# Designing a minibinder against a cyanobacterial HNH domain protein

A phenylalanine on a helix near the target's C-terminus was the landmark of this site, with a tryptophan, a leucine and an isoleucine for neighbors and charged residues around the rim. The target was an HNH nuclease domain-containing protein from Cyanophyceae, possibly just one domain of it.

Target sequence: MIRNGQPYLPIHYMHSPLLTNSRQSAINIIQRNSALINPFKEGDYLTPAGLHVLIEKLCIENPKKAIGYRAAIAIISSELANNPNLIVATLQGAANKQESVHKTMREIQNDAKYCLLSNVEFNKNNPCDIHHIEGQSEAPEFADDPKNLIPLTSTIHRAYHSWVNENELDISRATLKFFAKISGYRTDLI

Starting minibinder: MSRAEEVFQRILKRAKELDGEAVEELLEEVKTLSEDDAENIVSIAKSFAAKFGLDDKIDKVFN

Co-folded model of the target and the binder:
């Protein structure tokens, strides 16, 4: 919505720039920060300044997600500068992509029977996580690609992330393959 | 511990110590591993080389 020459950003699509799994989670973030952002909020809309202030606070609170937050605000700022009449479509497109990612992950999770690395059957005691081989922040174009999504037990998924973090490595196909090899897991489907 | 794991852990250790000479020697040792292990280790090493200023050592050994 454009009002008095200013774009107002629909809160309905904020789950994409706020990096949440759902629209309700994004609404909850906005509500928890109402004192900070109410001056920038009108009904179901937020000004770009309000989004920027909120993102800066979220970067401080969630350093692990800061790169993703900064990328999202940079894209929105560029679109506002170059194509302000398209900002709603841009936000809607990003929200649709995020929904596609979650839908694809859920479909793979529902169909998966065995951990790709250990061949352990998924069950209540060995739950399935869906791992992105190329990380979402590094390669967002692969985020909903089924070839980039593999089922792992939650235990192995956490162990891989811990190993990567402890050794100051990156999430990638190469580090996953090496982790699987040194841990005695299969590597042929990576 | 496999030989590939041992070589890789030594590369990580000496890279964190900023010992480029030691890293260069260990990267030469990577050539004696299986093709799969060597390719995998080189891919990982390229990814962290910028963090430790080791891009020139990687290029020297594998160019």
């Amino acid at each position: 919505m454009i009002r008095n020459g200013q774009p107002y950003l629909p809160i309905h699509y904020m789950h994409s720039p706020l990096l949440t799994n759902s629209r309700q989670s994004a609404i909850n973030i906005i509500q928890r920060n109402s004192a900070l952002i109410n001056p920038f909020k009108e009904g179901d809309y937020l000004t770009p300044a309000g989004l920027h202030v909120l993102i800066e606070k979220l970067c401080i609170e969630n350093p692990k997600k800061a790169i993703g937050y900064r990328a999202a605000i940079a894209i929105i700022s560029s679109e506002l500068a170059n194509n302000p009449n398209l900002i709603v479509a841009t936000l809607q497109g990003a929200a649709n992509k995020q929904e596609s990612v979650h839908k694809t992950m859920r479909e793979i999770q529902n169909d998966a029977k065995y951990c790709l690395l250990s061949n352990v059957e998924f069950n209540k005691n060995n739950p399935c996580d869906i791992h992105h081989i190329e990380g979402q922040s590094e390669a967002p174009e692969f985020a909903d690609d089924p070839k980039n999504l593999i089922p792992l037990t939650s235990t192995i998924h956490r162990a891989y992330h811990s190993w990567v973090n402890e050794n100051e490595l990156d999430i990638s196909r190469a580090t996953l393959k090496f982790f699987a090899k040194i841990s005695g897991y299969r590597t042929d489907l990576i | 511990m496999s030989r590939a794991e041992e070589v890789f852990q030594r590369i990580l250790k000496r890279a964190k110590e900023l010992d480029g000479e030691a890293v260069e020697e260990l990267l030469e040792e990577v050539k004696t591993l299986s093709e799969d292990d060597a390719e995998n280790i080189v891919s990982i090493a390229k990814s962290f080389a910028a963090k430790f200023g080791l891009d020139d050592k990687i290029d020297k050994v594998f160019n």

All structures and binding effects here were computed, and only experiments could confirm them.

That phenylalanine was Phe178. The binder had just 63 residues, so every three-digit position belongs to the target. From the binder's first helix, Glu5 lay against Ile182, Phe8 against Leu169 and Phe178, and Leu12 against Asn167. From its third helix, Asn40, Ile41 and Ile44 gathered around Phe178, Phe48 touched Leu169, Asp37 formed a salt bridge with Lys181, and Lys51 hydrogen-bonded to the backbone of Glu168.

Each candidate was built on the best design so far, the reference, and compared with it.

## E5V/L12A/S43R

E5V/L12A/S43R was predicted to destabilize the complex. Glu5 and Leu12 had rested on the target's Ile182 and Asn167, while Ser43 only grazed Ala174. The candidate could not be placed with confidence, so its new contacts were unknown. Shortening Leu12 may have removed useful surface, but any of the edits could have been responsible.

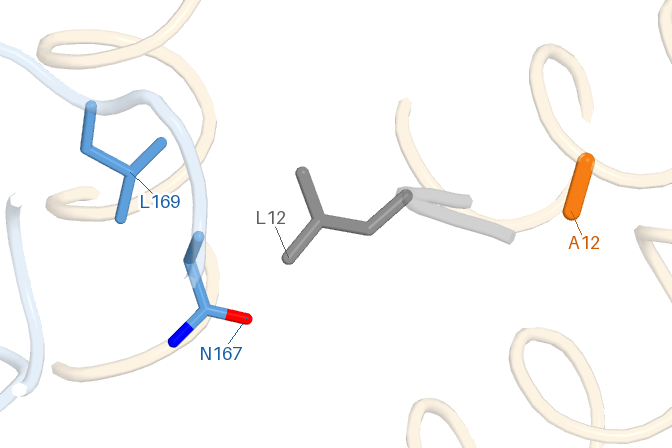
L12A is overlaid on the earlier pose near Asn167 and Leu169, with the old side chain gray, the new one orange and target residues blue. Only one of the repeated predictions is pictured each time, with dashes for its possible hydrogen bonds; the description keeps to bonds found in a majority of the models.

## E5L

With E5L alone, predicted binding dropped. Leucine might seem a natural partner for the target's Ile182, which Glu5 had touched, yet no reliable pose emerged. The contacts did not explain the loss on this background.

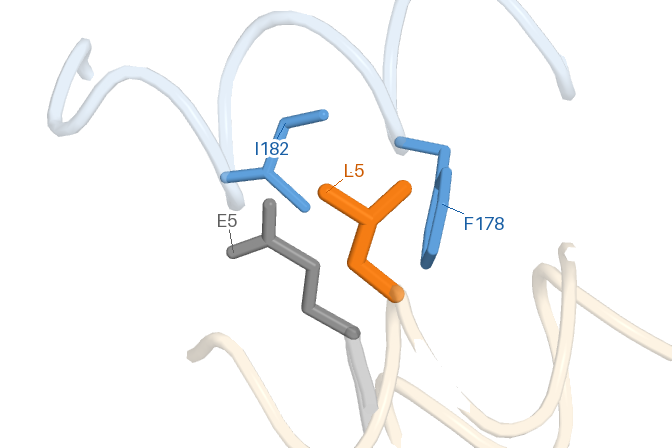
E5L is shown beside the target's Phe178 and Ile182.

## S47R/K51R

For S47R/K51R, modelled binding worsened. Ser47 had brushed the target's Asp170, and Lys51 had bonded to the Glu168 backbone. Arginines would seem to suit such an acidic loop, but the candidate's position was uncertain, and charge matching alone was apparently not enough here.

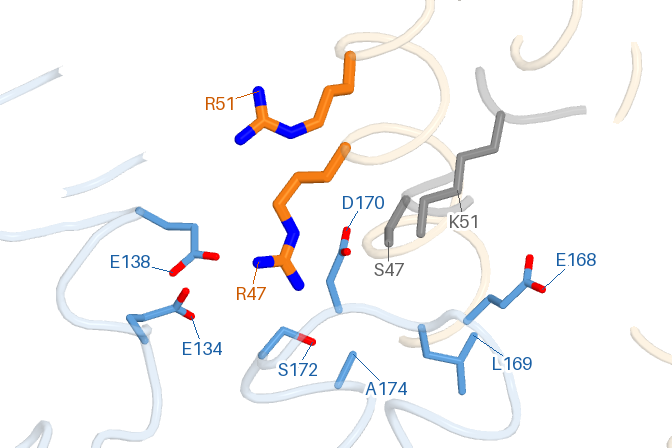
S47R and K51R are overlaid on the earlier pose near Glu134, Glu138, Glu168, Leu169 and Asp170.

## A4F

The computed outcome of A4F was a less stable complex. Ala4 had only just reached the target's Phe178, and the candidate had no dependable pose. Aromatic rings can stack well, but this position may have lacked room for one.

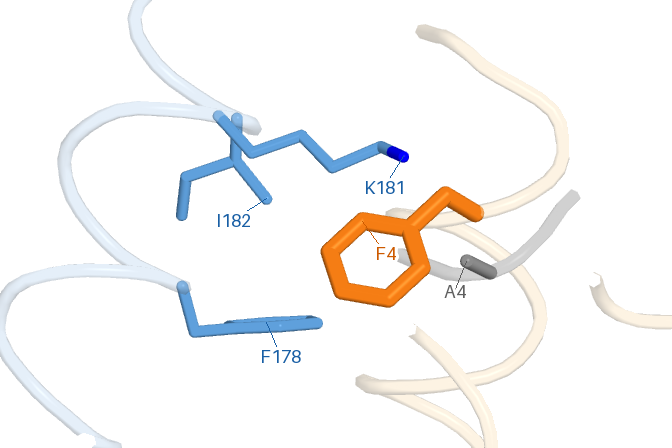
A4F is overlaid on the earlier pose near Phe178, Lys181 and Ile182.

## A15G

Given A15G, predicted binding stayed about level. Neither alanine nor glycine kept a steady contact with the target. Elsewhere, the binder's Phe8 reached Trp163, Lys16 reached Asn167, and Asn40 touched Ala174 while losing its hydrogen bond to the Phe178 backbone. These shifts brought no clear advantage, and the starting design remained the reference.

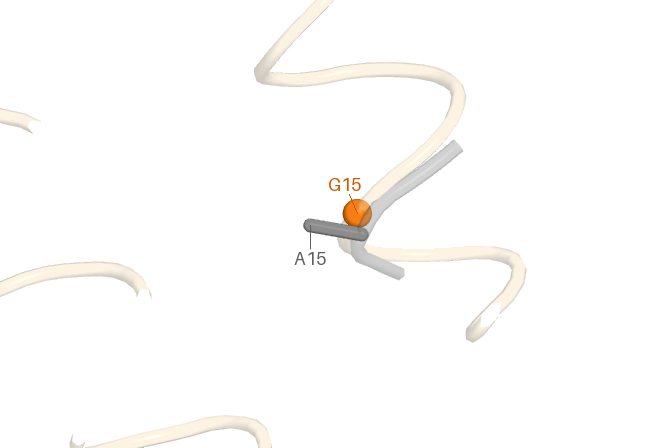
A15G is shown with no target residue close enough to be drawn.

## A4Q/E5K/F8Y

A4Q/E5K/F8Y worsened the expected binding. The original residues had faced the target's Phe178, Ile182 and Leu169, and their replacements gave no trustworthy pose. An amide, an amine and a hydroxyl all cost energy to bury without partners, which plausibly made the set a poor match for this nonpolar patch.

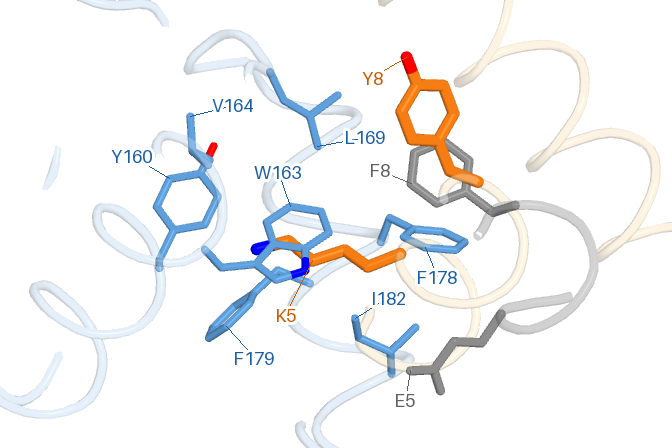
F8Y and E5K are overlaid on the earlier pose near Trp163, Leu169, Phe178 and Ile182.

## S43V

S43V was predicted to stabilize the complex by a large margin. Where serine had skimmed the target's Ala174, valine sat against it. A compact nonpolar side chain probably covered that alanine's methyl group better than a hydroxyl could. The gain came even though the binder's Asn40 lost its hydrogen bonds to the backbone of Ala174 and Phe178. Since the edit came alone, it earned the credit, and this candidate became the reference.

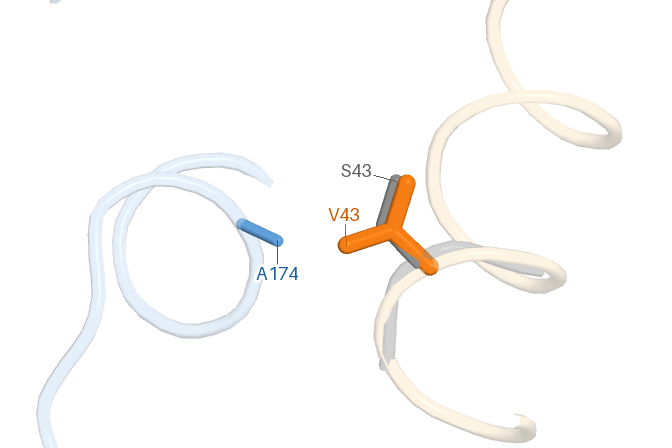
S43V is shown beside the target's Ala174.

## F8L/E28R/K51R

With F8L/E28R/K51R, computed binding fell. Leu8 kept the contact with the target's Phe178 but gave up Leu169. Arg51 reproduced what lysine did in the reference, bonding to the Glu168 backbone and pairing with Asp170. Position 28 had no steady target contact before or after.

The binder's Ala4, Asp37 and Ile44 even gained contacts, with Phe178, Lys181 and Leu169 respectively. The interface offered no clear explanation, and the edits were dropped.

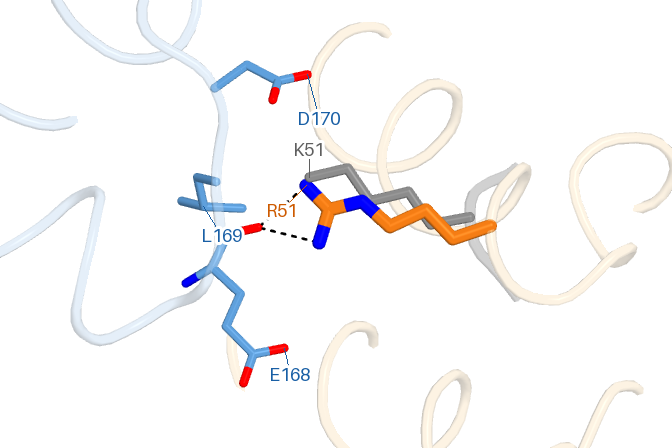
K51R is shown with the target's Glu168, Leu169 and Asp170.

## F8L/S34D/S47R

For F8L/S34D/S47R, modelled binding improved. Leu8 again touched only the target's Phe178. In a binder loop, Ser34 had made no steady contact, whereas Asp34 formed a salt bridge with Lys181. Arg47 traded serine's hydrogen bond with Asp170 for a salt bridge with Glu134. The binder's Ala4 also settled against Phe178, and Asp36 and Asp37 against Lys181.

Opposite charges now met at both ends of the site, a plausible reason for the gain, although no edit was isolated. S47R had failed with K51R before Val43 was present, so its company may have mattered. All three edits entered the reference.

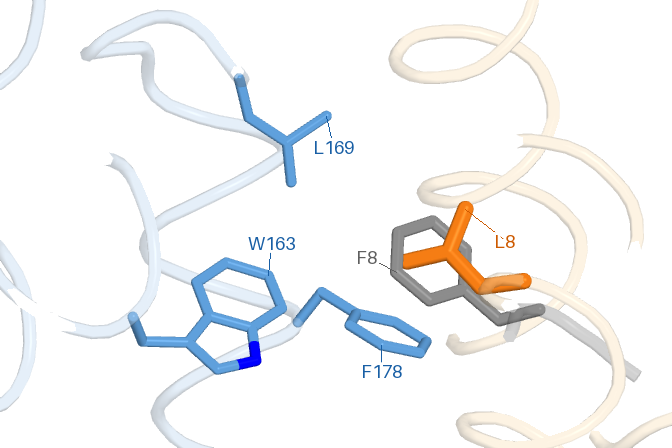
F8L is shown with the target's Trp163, Leu169 and Phe178.

## A4F/N40F/K51Y

A4F/N40F/K51Y was predicted to destabilize the complex severely. Ala4 and Asn40 had both touched the target's Phe178, and Lys51 had held the Glu168 backbone. No credible pose remained. The new rings may have crowded Phe178, consistent with A4F alone, while tyrosine removed a positive charge beside the acidic loop.

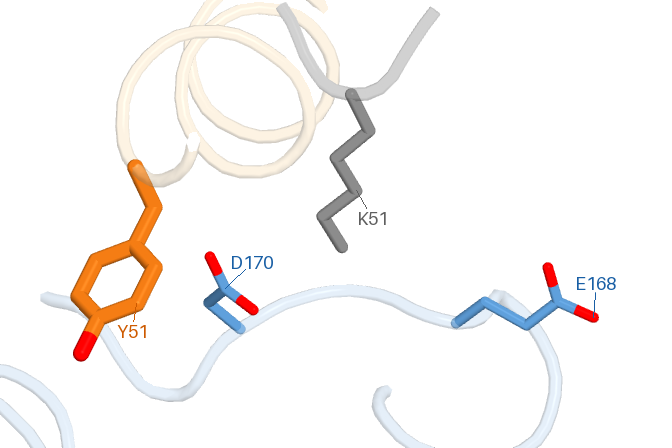
K51Y is overlaid on the earlier pose near Glu168 and Asp170.

## R47Y

Given R47Y, expected binding dropped sharply. Arg47 had formed a salt bridge with the target's Glu134, and the tyrosine candidate could not be positioned reliably. Serine had been tolerated here earlier, so the lost charge may have been only part of the problem. A rigid ring may also have fitted poorly among the target's carboxylates.

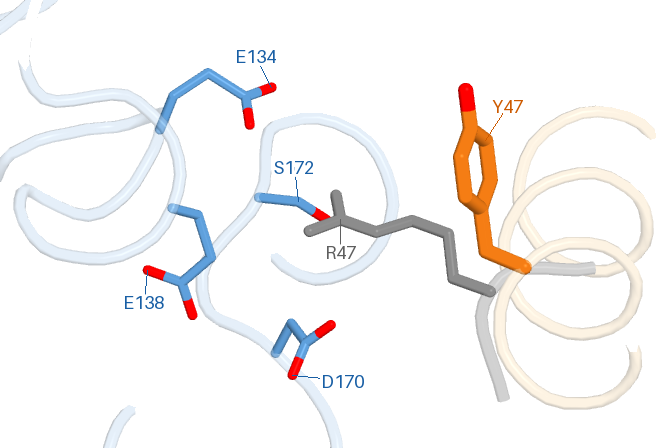
R47Y is overlaid on the earlier pose near Glu134, Glu138, Asp170 and Ser172.

## L8F/F48E

For L8F/F48E, computed binding worsened greatly. Leu8 had lain against the target's Phe178, and Phe48 against Glu168 and Leu169. The new arrangement was unresolved. Because Phe8 had served in earlier references, suspicion fell more on Glu48, which put a negative charge near Glu168 and could have disturbed the binder's own packing. It was never tested alone.

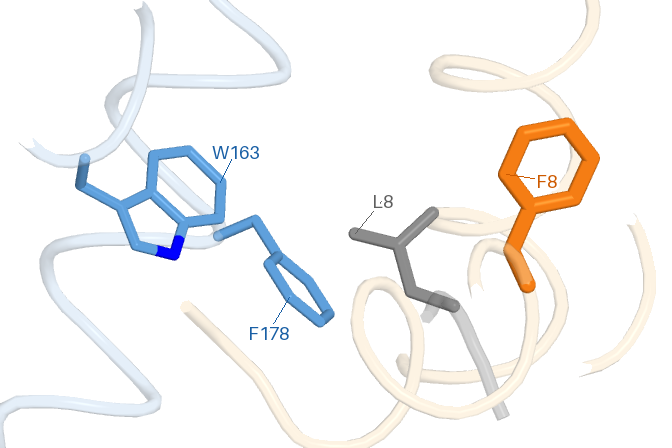
L8F is overlaid on the earlier pose near Trp163 and Phe178.

## E5L/K51R

E5L/K51R was predicted to stabilize the complex. Glu5 had touched only the target's Ile182, but Leu5 reached Trp163 and Phe178 as well. Arg51 kept the hydrogen bond to the Glu168 backbone and also lay along Leu169 and Asp170. Meanwhile, the binder's Phe48 lost its contacts with Glu168 and Leu169.

Both edits had appeared in losing candidates, E5L even on its own. Perhaps the intervening edits, including the smaller Leu8 nearby, let Leu5 settle into the hydrophobic patch. The pair shared the credit, and both joined the reference.

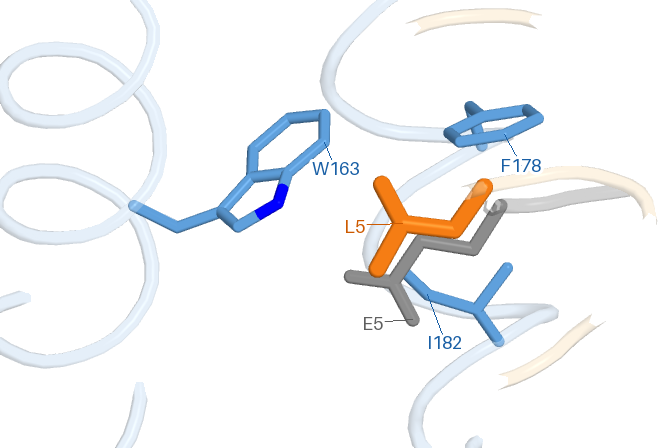
E5L is shown with the target's Trp163, Phe178 and Ile182.

## R14K/F52Y

With R14K/F52Y, modelled binding declined. Neither residue at position 14 touched the target steadily. Tyr52 kept phenylalanine's contact with Glu168 and added a hydrogen bond to its backbone. The binder's Phe48 regained Glu168, and Arg51 bonded to the Leu169 backbone. These additions did not explain the decline, and they showed that a richer set of contacts need not make a better design.

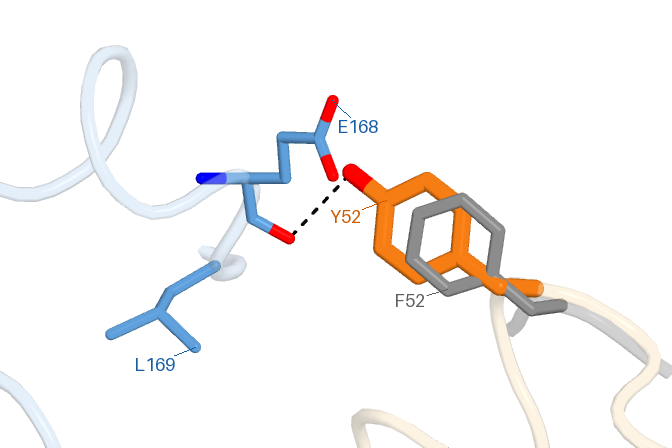
F52Y is shown with the target's Glu168 and Leu169.

## K16A

K16A made predicted binding far worse. In the reference, Lys16 formed a salt bridge with the target's Glu168. Alanine had neither the reach nor the charge to do so, and the model no longer settled on a pose. This single edit suggested that the lysine helped secure the first helix to the acidic loop.

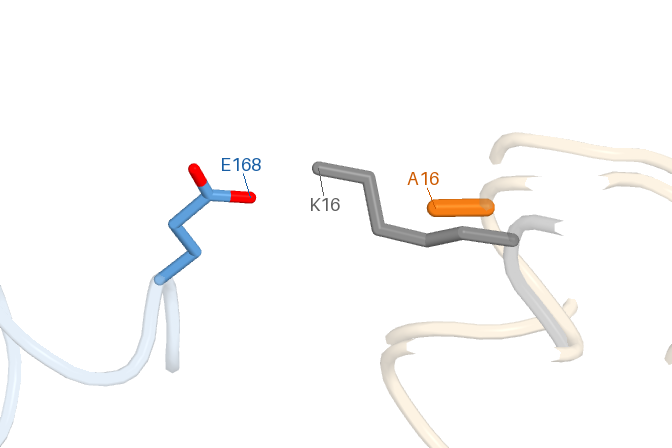
K16A is shown with the target's Glu168.

## L5R/N40D

The computed outcome of L5R/N40D was a much less stable complex. Arg5 retained the target's Ile182 but lost Trp163 and Phe178. Asp40 left Phe178, where asparagine had rested, to touch Lys177 and pair with Lys181. The binder's Asp34 and Asp36 lost their hold on Lys181, and Gln9 lost its hydrogen bond to Asn167.

New contacts from Met1 to Lys181 and Phe48 to Glu168 did not compensate. The edits appeared to uncover the aromatic center while merely swapping one salt bridge for another.

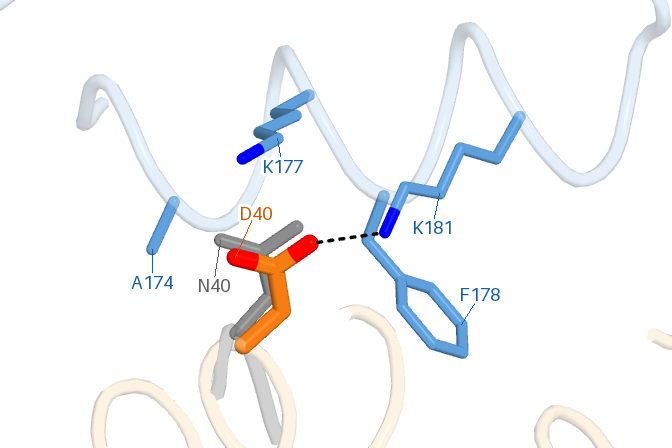
N40D is shown with the target's Ala174, Lys177, Phe178 and Lys181.

## K16Q/D37N/F52Y

Given K16Q/D37N/F52Y, expected binding fell steeply. Lys16 and Asp37 had formed salt bridges with the target's Glu168 and Lys181, and Phe52 had touched Glu168. The candidate had no convincing placement. Neutral amides can hydrogen-bond but cannot supply an opposite charge, so lost ion pairs were a likely cause, in keeping with K16A. The individual contributions remained unknown.

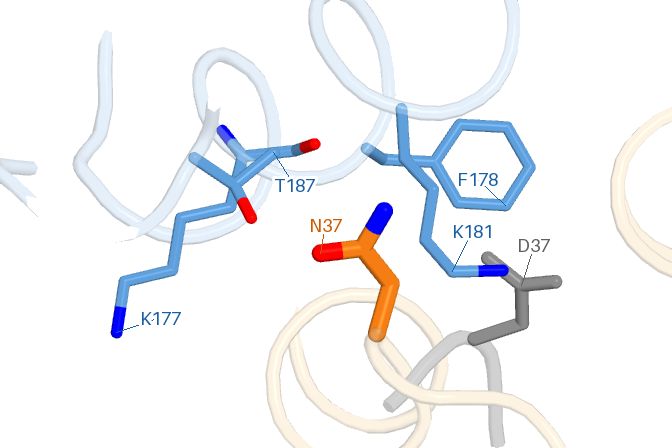
D37N is overlaid on the earlier pose near Lys177, Phe178, Lys181 and Thr187.

## L5D/D34Q/I41F

For L5D/D34Q/I41F, modelled binding worsened drastically. Leu5 had covered the target's Trp163, Phe178 and Ile182, Asp34 had paired with Lys181, and Ile41 had rested on Phe178. The pose became uncertain. A carboxylate in the hydrophobic patch, a missing charge at the rim or a bulkier ring at the center could each have contributed.

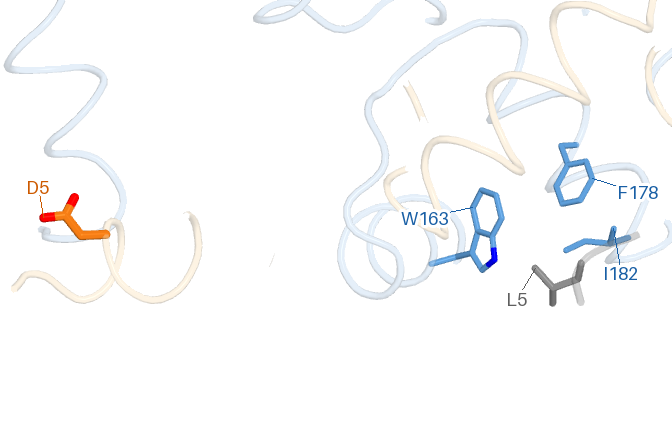
L5D is overlaid on the earlier pose near Trp163, Phe178 and Ile182.

## The best design and what the target favored

The best design carried E5L/F8L/S34D/S43V/S47R/K51R. It was predicted to bind far better than the start, with a confidently modelled interface.

Final sequence: MSRALEVLQRILKRAKELDGEAVEELLEEVKTLDEDDAENIVVIAKRFAARFGLDDKIDKVFN

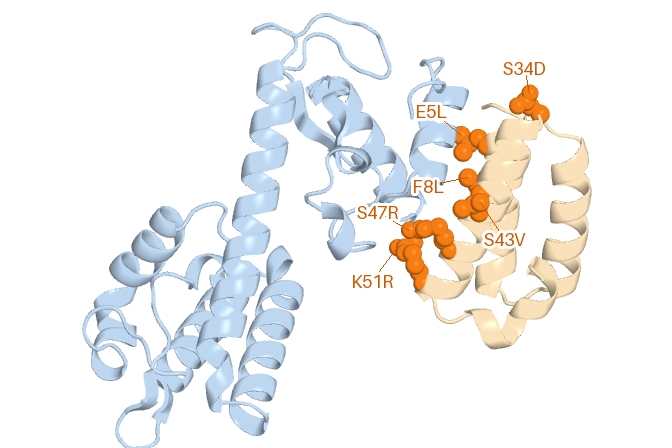
The whole final complex is shown with the target pale blue, the binder pale orange and the side chains that differ from the start as orange spheres.

At the center, the predictions favored small or medium, mostly aliphatic side chains. The binder's Ala4, Leu5, Leu8, Ile41 and Ile44 surrounded the target's Phe178, along with the neutral Asn40. Leu5 extended to Trp163 and Ile182, and Ile44 to Leu169, Ala174 and Thr175. Valine at position 43, against Ala174, was the clearest single improvement.

At the rim, they favored complementary charges. The binder's Asp34, Asp36 and Asp37 faced Lys181, while Lys16 paired with Glu168 and Arg47 with Glu134 and Asp170. Arg51 held the Glu168 backbone, Phe52 rested on that same glutamate, and Gln9 hydrogen-bonded to Asn167.

The predictions argued against removing the charge of Lys16 and against new aromatic rings at positions 4 and 47. Less directly, since these edits came in groups, they discouraged rings at 40 and 41, an acid at 40 or 48, and replacing Leu5 with a charged residue. Above all, they favored a snug nonpolar cover for Phe178 and Ala174, flanked by acids toward Lys181 and bases toward the acidic loops.